The target was a HypC/HybG/HupF family hydrogenase formation chaperone from Clostridiaceae.

Target sequence: MCLGIPLKIIEINGMEAIGEMNGVKNKLRIDLLPKLKMGDYVMVHAGFGIEIIDETLALETIETLMELEEVMNEGAE

Starting binder: PSLRGYSPGERRQIRKIRALQRRKLARVRELQREGEHAKARQLARQLVMVFETNLSPRQAEASSDALNRLIAIMEAQ

A model of the two together, with the target as the first chain:
Amino acid sequence: MCLGIPLKIIEINGMEAIGEMNGVKNKLRIDLLPKLKMGDYVMVHAGFGIEIIDETLALETIETLMELEEVMNEGAE
Amino acid sequence: PSLRGYSPGERRQIRKIRALQRRKLARVRELQREGEHAKARQLARQLVMVFETNLSPRQAEASSDALNRLIAIMEAQ
């Protein structure tokens, strides 16, 4: 499981939710986030949503992750 | 840190990682100048997570300067 990725919440089912980043869906536990709402962004650690984060900052972090992955692909292959 | 002992491909990746880190650090510092200290700490925390979870130990060691500055901001009161 990838640590430290931001997900947009697209489905909430009890203490579980479905988050999405770049079209890829991930299931997560939301036991720690009682105020979580549909459409919120969360940082995920060890399969748990650990923090509801500002949308602008979440998008900036997603951008950074994508730029880093591009750098890794350019030299690793 | 010195890039002695790294292959040309590794050096190219590391320089791109360093450049990416400096751009994101500049964004965090912009938030600080705007008085958005809580957001600056949050973004720094998010960025530290991204780099620590996605960089190899060799890459992290070679790109530690900006990362350490982000950690200091993340830990600021």

All structures and outcomes here are computed predictions, untested by experiment.

## Round 1: K24A/Q46L

In the starting binder, the first template, K24 formed salt bridges with target E63 and E67, while Q46 lay against target M43, I53, L57 and T61, hydrogen-bonding to the last two. By the model's reckoning, the variant was a far weaker binder than the template.

The binder docked differently, and neither new residue kept a steady contact. The lost polar interactions may have helped set its orientation.

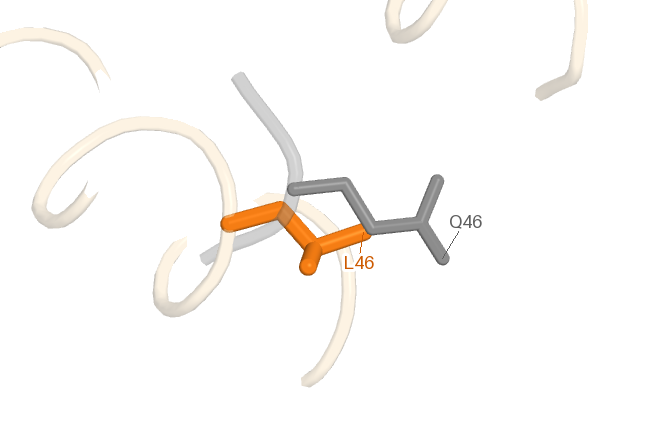
Q46L, with the old binder overlaid on the new pose, the old side chain gray and the new orange; target residues, blue in close-ups, are too distant to appear. Throughout, dashed lines are the polar contacts of just the one model drawn; a bond that most other predictions lack is treated as absent in the text.

## Round 2: R27Y/Q42N

Binder R27 paired with target E60, and Q42 hydrogen-bonded to target E51 while touching I53 and L57. The predicted interface was about as good as that of the template, which was kept.

Y27 rested on target E60, and the shorter N42 only grazed L57. A new salt bridge from binder K24 to E60 may have offset the losses.

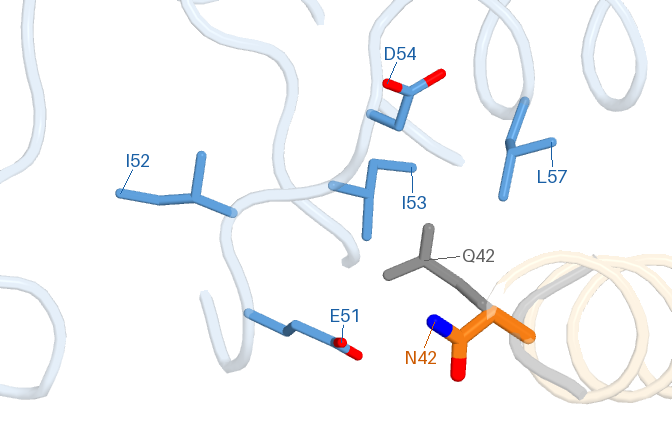
Q42N beside target E51, I52, I53, D54 and L57.

## Round 3: R27N/L43V

Binder R27 bridged to target E60, and L43 leaned on target L57. Predicted affinity fell after these changes.

N27 had no steady contact, V43 only brushed target L57 and E60, and binder Q46 lost its packing against target T61. Both replacements were probably too short to cover this part of the target helix.

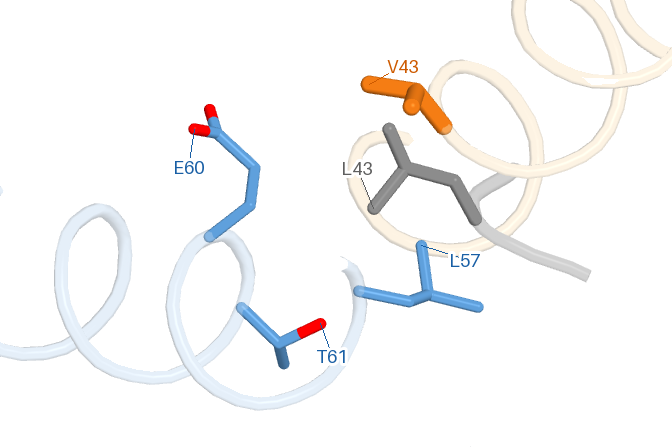
L43V with target L57, E60 and T61.

## Round 4: K16H/L47N

Binder K16 touched target V71 and paired with E74, while L47 contacted target T64. The model rated the variant about level with the template, so it was not adopted.

H16 kept the V71 contact and hydrogen-bonded to E74, and N47 hydrogen-bonded to T64. Each apparently traded one interaction for a comparable one, as threonine offers both a methyl and a hydroxyl group.

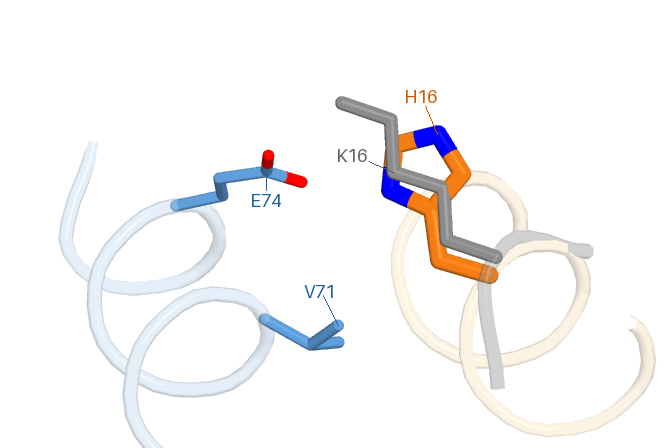
K16H with target V71 and E74.

## Round 5: Q13I/L20W

Binder Q13 hydrogen-bonded to the target backbone at V71 and M72, and L20 sat among target T64, E67 and L68. The modelled interface was worse than the template's.

In a different pose, I13 had no steady partner and W20 met target L3. Isoleucine's side chain cannot hydrogen-bond and tryptophan may have been too bulky, so either could have displaced the binder.

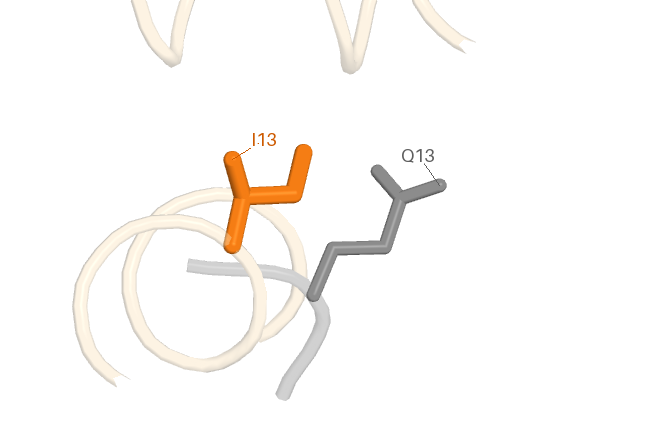
Q13I, with the old binder overlaid on the new pose and no target residue near enough to draw.

## Round 6: R27Y/L43V

The template's R27 and L43 contacted target E60 and L57, respectively. Affinity was predicted to drop.

Y27 and V43 kept those partners, but binder K39 lost target L57, and Q46 lost packing against target I53 and T61. Since R27Y was tolerated in round 2, the smaller, β-branched valine was the likelier cause.

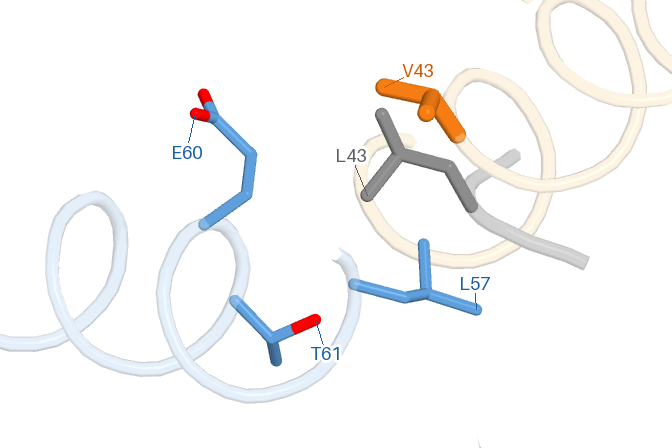
L43V near target L57, E60 and T61.

## Round 7: K39R/L43Y

Binder K39 and L43 both rested on target L57. By the model's reckoning, the variant bound more strongly, and it became the template.

R39 added a salt bridge to target D54, while Y43 spread across target L57, E60 and T61. The ring's wider coverage plausibly helped, though its effect was not separated from the new bridge's.

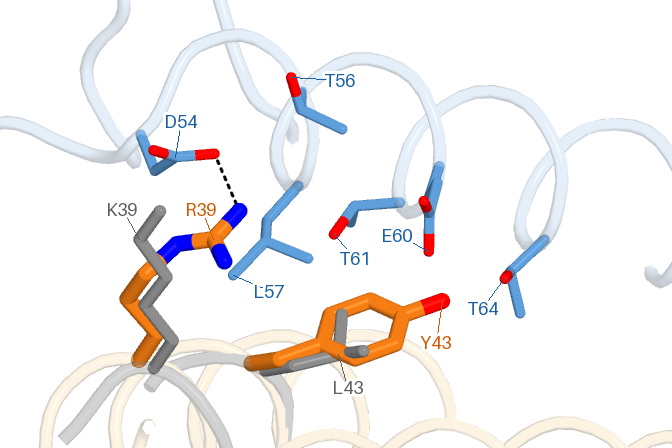
L43Y and K39R with target D54, L57, E60 and T61.

## Round 8: R39Q/Q46A

Binder R39 engaged target D54 and L57, while Q46 touched target M43 and I53 and hydrogen-bonded to T61. The predicted interface was better than the template's, and both changes were carried forward.

Q39 kept only L57, and A46 fitted against M43 and T61. The contacts alone did not explain the gain, though alanine may have spared the cost of burying a polar amide.

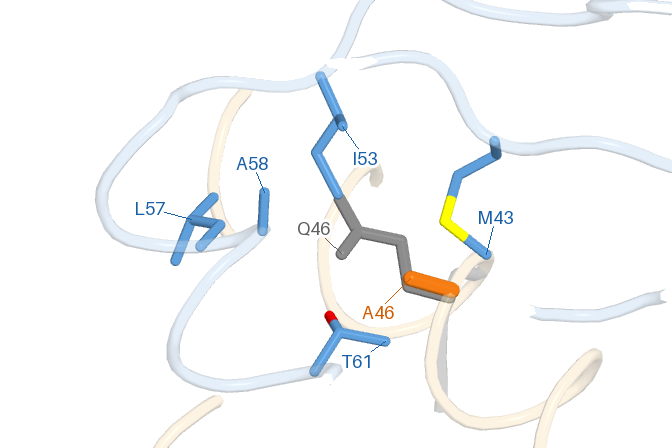
Q46A among target M43, I53, L57 and T61.

## Round 9: L20F/Q42H

Binder L20 contacted target T64, E67 and L68, and Q42 hydrogen-bonded to target E51 and the backbone of I52 and D54. Computed affinity was sharply reduced.

F20 kept the same neighbors, but H42 touched only target L57, and the salt bridges from binder K16 and R23 disappeared. Lost hydrogen bonds and crowding by the phenyl ring could both have contributed.

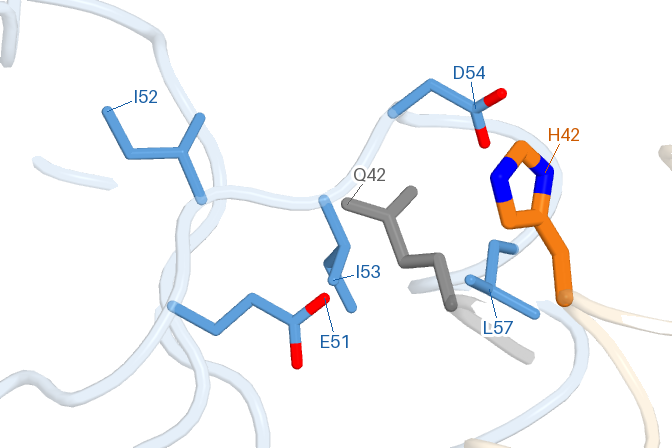
Q42H with target E51, I52, I53, D54 and L57.

## Round 10: Q13T/L55M

Binder Q13 touched target V71 and G75 and bonded to the M72 backbone, while L55 lay on target L68. The variant was modelled to bind about as well as the template, which stayed.

Both new residues made only glancing contacts. Added packing of binder I17 against target M72, and binder F51 against target T64, may have compensated.

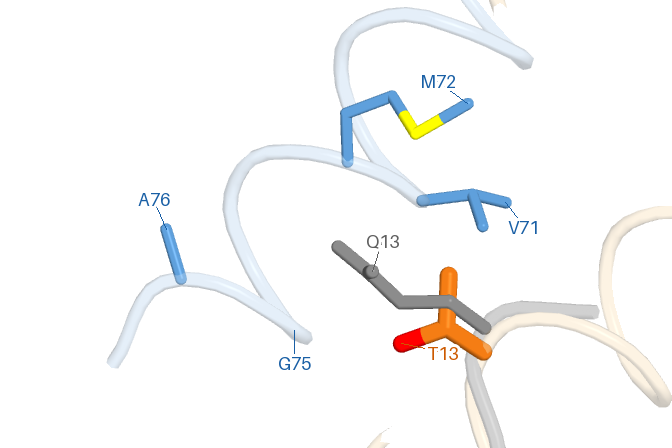
Q13T near target V71, M72 and G75.

## Round 11: R27M/F51W

Binder R27 paired with target E60, and F51 touched target L68. The computed interface was far worse than the template's.

M27 met E60 without a charge, W51 reached target T64 as well as L68, and binder L20 lost T64. Because losing R27 was tolerated in round 2, crowding by tryptophan seemed the likelier problem.

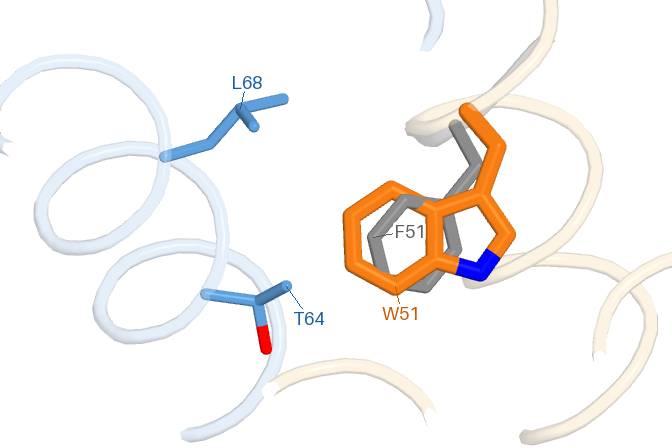
F51W against target T64 and L68.

## Round 12: R27D/A46D

Binder R27 bridged to target E60, and A46 sat against target M43 and T61. Expected affinity declined.

D27 had no steady contact, D46 lay near the like charge of target E51, and binder K24 lost both salt bridges. This acidic surface probably repelled the added carboxylates.

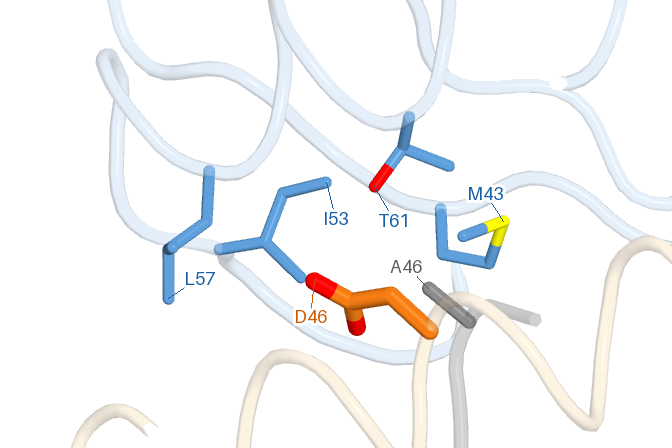
A46D with target M43, I53, L57 and T61.

## Round 13: M49L/Q59Y

Binder M49 contacted target G4, M43 and I50, and Q59 touched target M72. The model judged the variant a stronger binder, making it the new template.

L49 exchanged I50 for target H45, Y59 lay on M72, and binder T53 gained a hydrogen bond to the target G4 backbone. Leucine may have seated its helix better, and aromatic rings suit methionine, but neither change was tried alone.

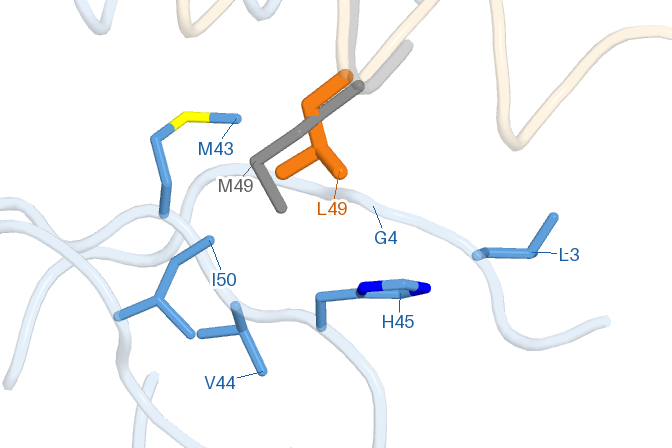
M49L among target G4, M43, H45 and I50.

## Round 14: Q13F/Y59R

Binder Q13 bonded to the backbone of target V71 and M72, and Y59 leaned on the same methionine. The predicted interface fell short of the template's.

F13 touched both residues without hydrogen bonds, and R59 found no steady partner. Since Q13 was replaceable in round 10, losing the tyrosine may have mattered more, though phenylalanine's bulk could also have hurt.

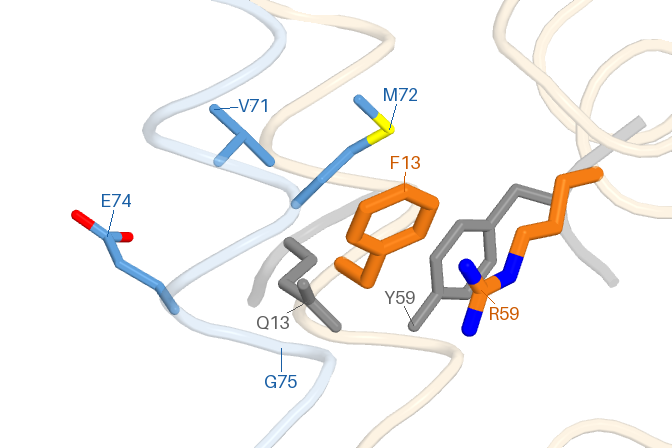
Q13F and Y59R with target V71, M72, E74 and G75.

## Round 15: L20F/K24L

Binder L20 lay among target T64, E67 and L68, while K24 bridged target E63 and E67 and hydrogen-bonded to T64. Predicted affinity dropped steeply.

The pose shifted, with F20 keeping its neighbors and L24 just skimming T64. The result echoed both the lysine loss of round 1 and the added bulk of round 9, so either could have been responsible.

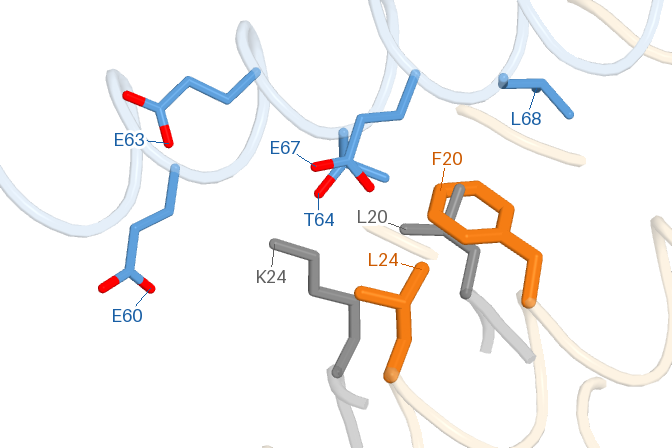
L20F and K24L facing target E63, T64, E67 and L68.

## Round 16: K16S/V50I

Binder K16 engaged target V71 and E74, and V50 touched target L65. By the model's estimate, the variant roughly matched the template, which was retained.

S16 kept V71 but lost the salt bridge, while I50 reached target T61 as well as L65. The effects may have been small or may have cancelled.

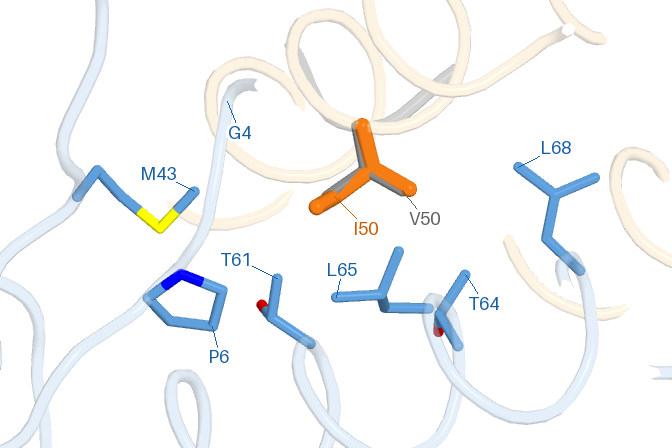
V50I with target M43, T61, T64, L65 and L68.

## Round 17: L47I/L49A

Binder L47 touched target T64, and L49 covered target G4, M43 and H45. The modelled interface was poorer than the template's.

I47 kept T64, but A49 reached only G4, and binder T53 lost its hydrogen bond there. Binder K24 also lost its salt bridges. Reduced hydrophobic coverage at position 49 was the simplest explanation.

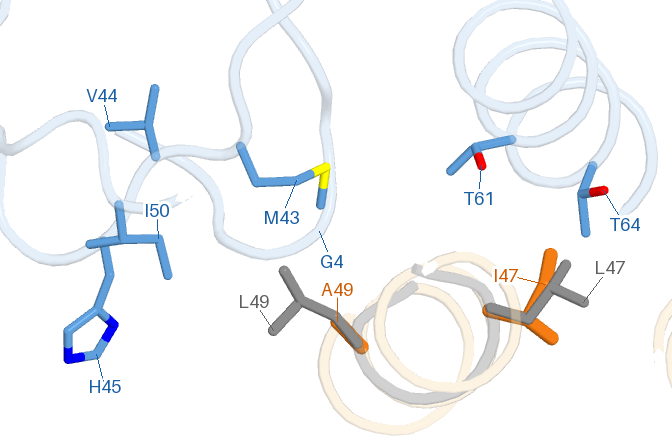
L49A and L47I with target G4, M43, H45 and T64.

## Round 18: Q39D/N54L

Binder Q39 rested on target L57, while N54 hydrogen-bonded to the target G4 backbone and touched L65. Computed affinity decreased.

D39 kept L57, and L54 contacted target L65 and L68 without the hydrogen bond. That loss, or extra negative charge facing an acidic target, could have outweighed the added packing.

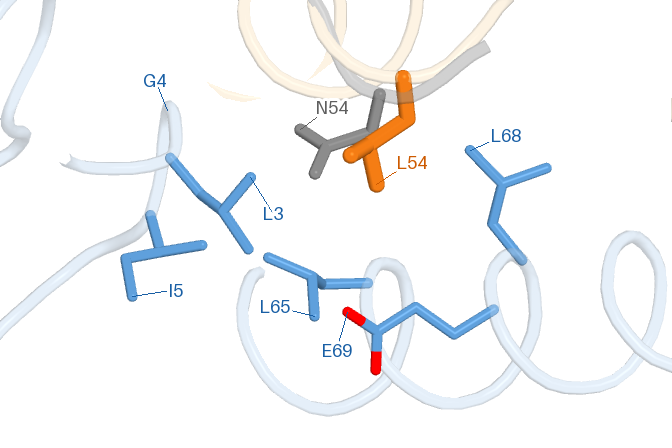
N54L beside target G4, L65 and L68.

## What the predictions favored

The best design came from round 13, carried K39Q/L43Y/Q46A/M49L/Q59Y, and was predicted to bind far better than the start.

Final binder: PSLRGYSPGERRQIRKIRALQRRKLARVRELQREGEHAQARQYARALVLVFETNLSPRYAEASSDALNRLIAIMEAQ

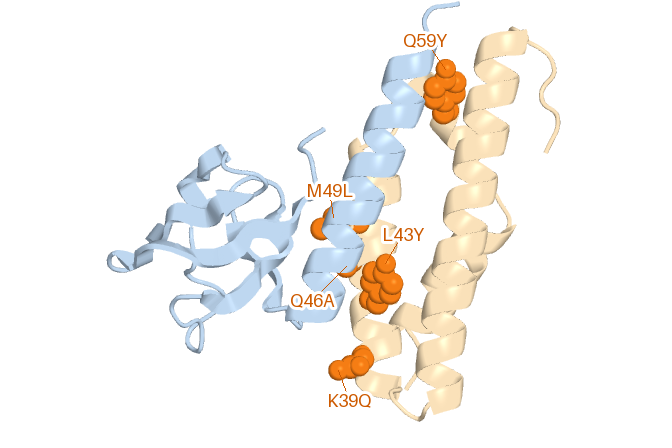
The final complex, with the target pale blue, the binder pale orange and side chains that differ from the start as orange spheres.

Because changes came in pairs, individual preferences remained inferences. On the binder's first helix, the predictions favored leucine at 20 and positive residues facing target E60, E63 and E67, especially K24. On the second, they favored tyrosine at 43 across target L57, E60 and T61, alanine at 46 against target M43, and leucine at 49 over target G4, M43 and H45. Polar binder residues Q42, T53 and N54 supplied hydrogen bonds to the target backbone, and tyrosine at 59 covered target M72. Binder positions 16 and 50 tolerated the substitutions tried.

The predictions argued against aromatic bulk at binder position 20, tryptophan at 51, removing the charge at 24, shrinking 43 or 49, and placing aspartate opposite this acidic surface.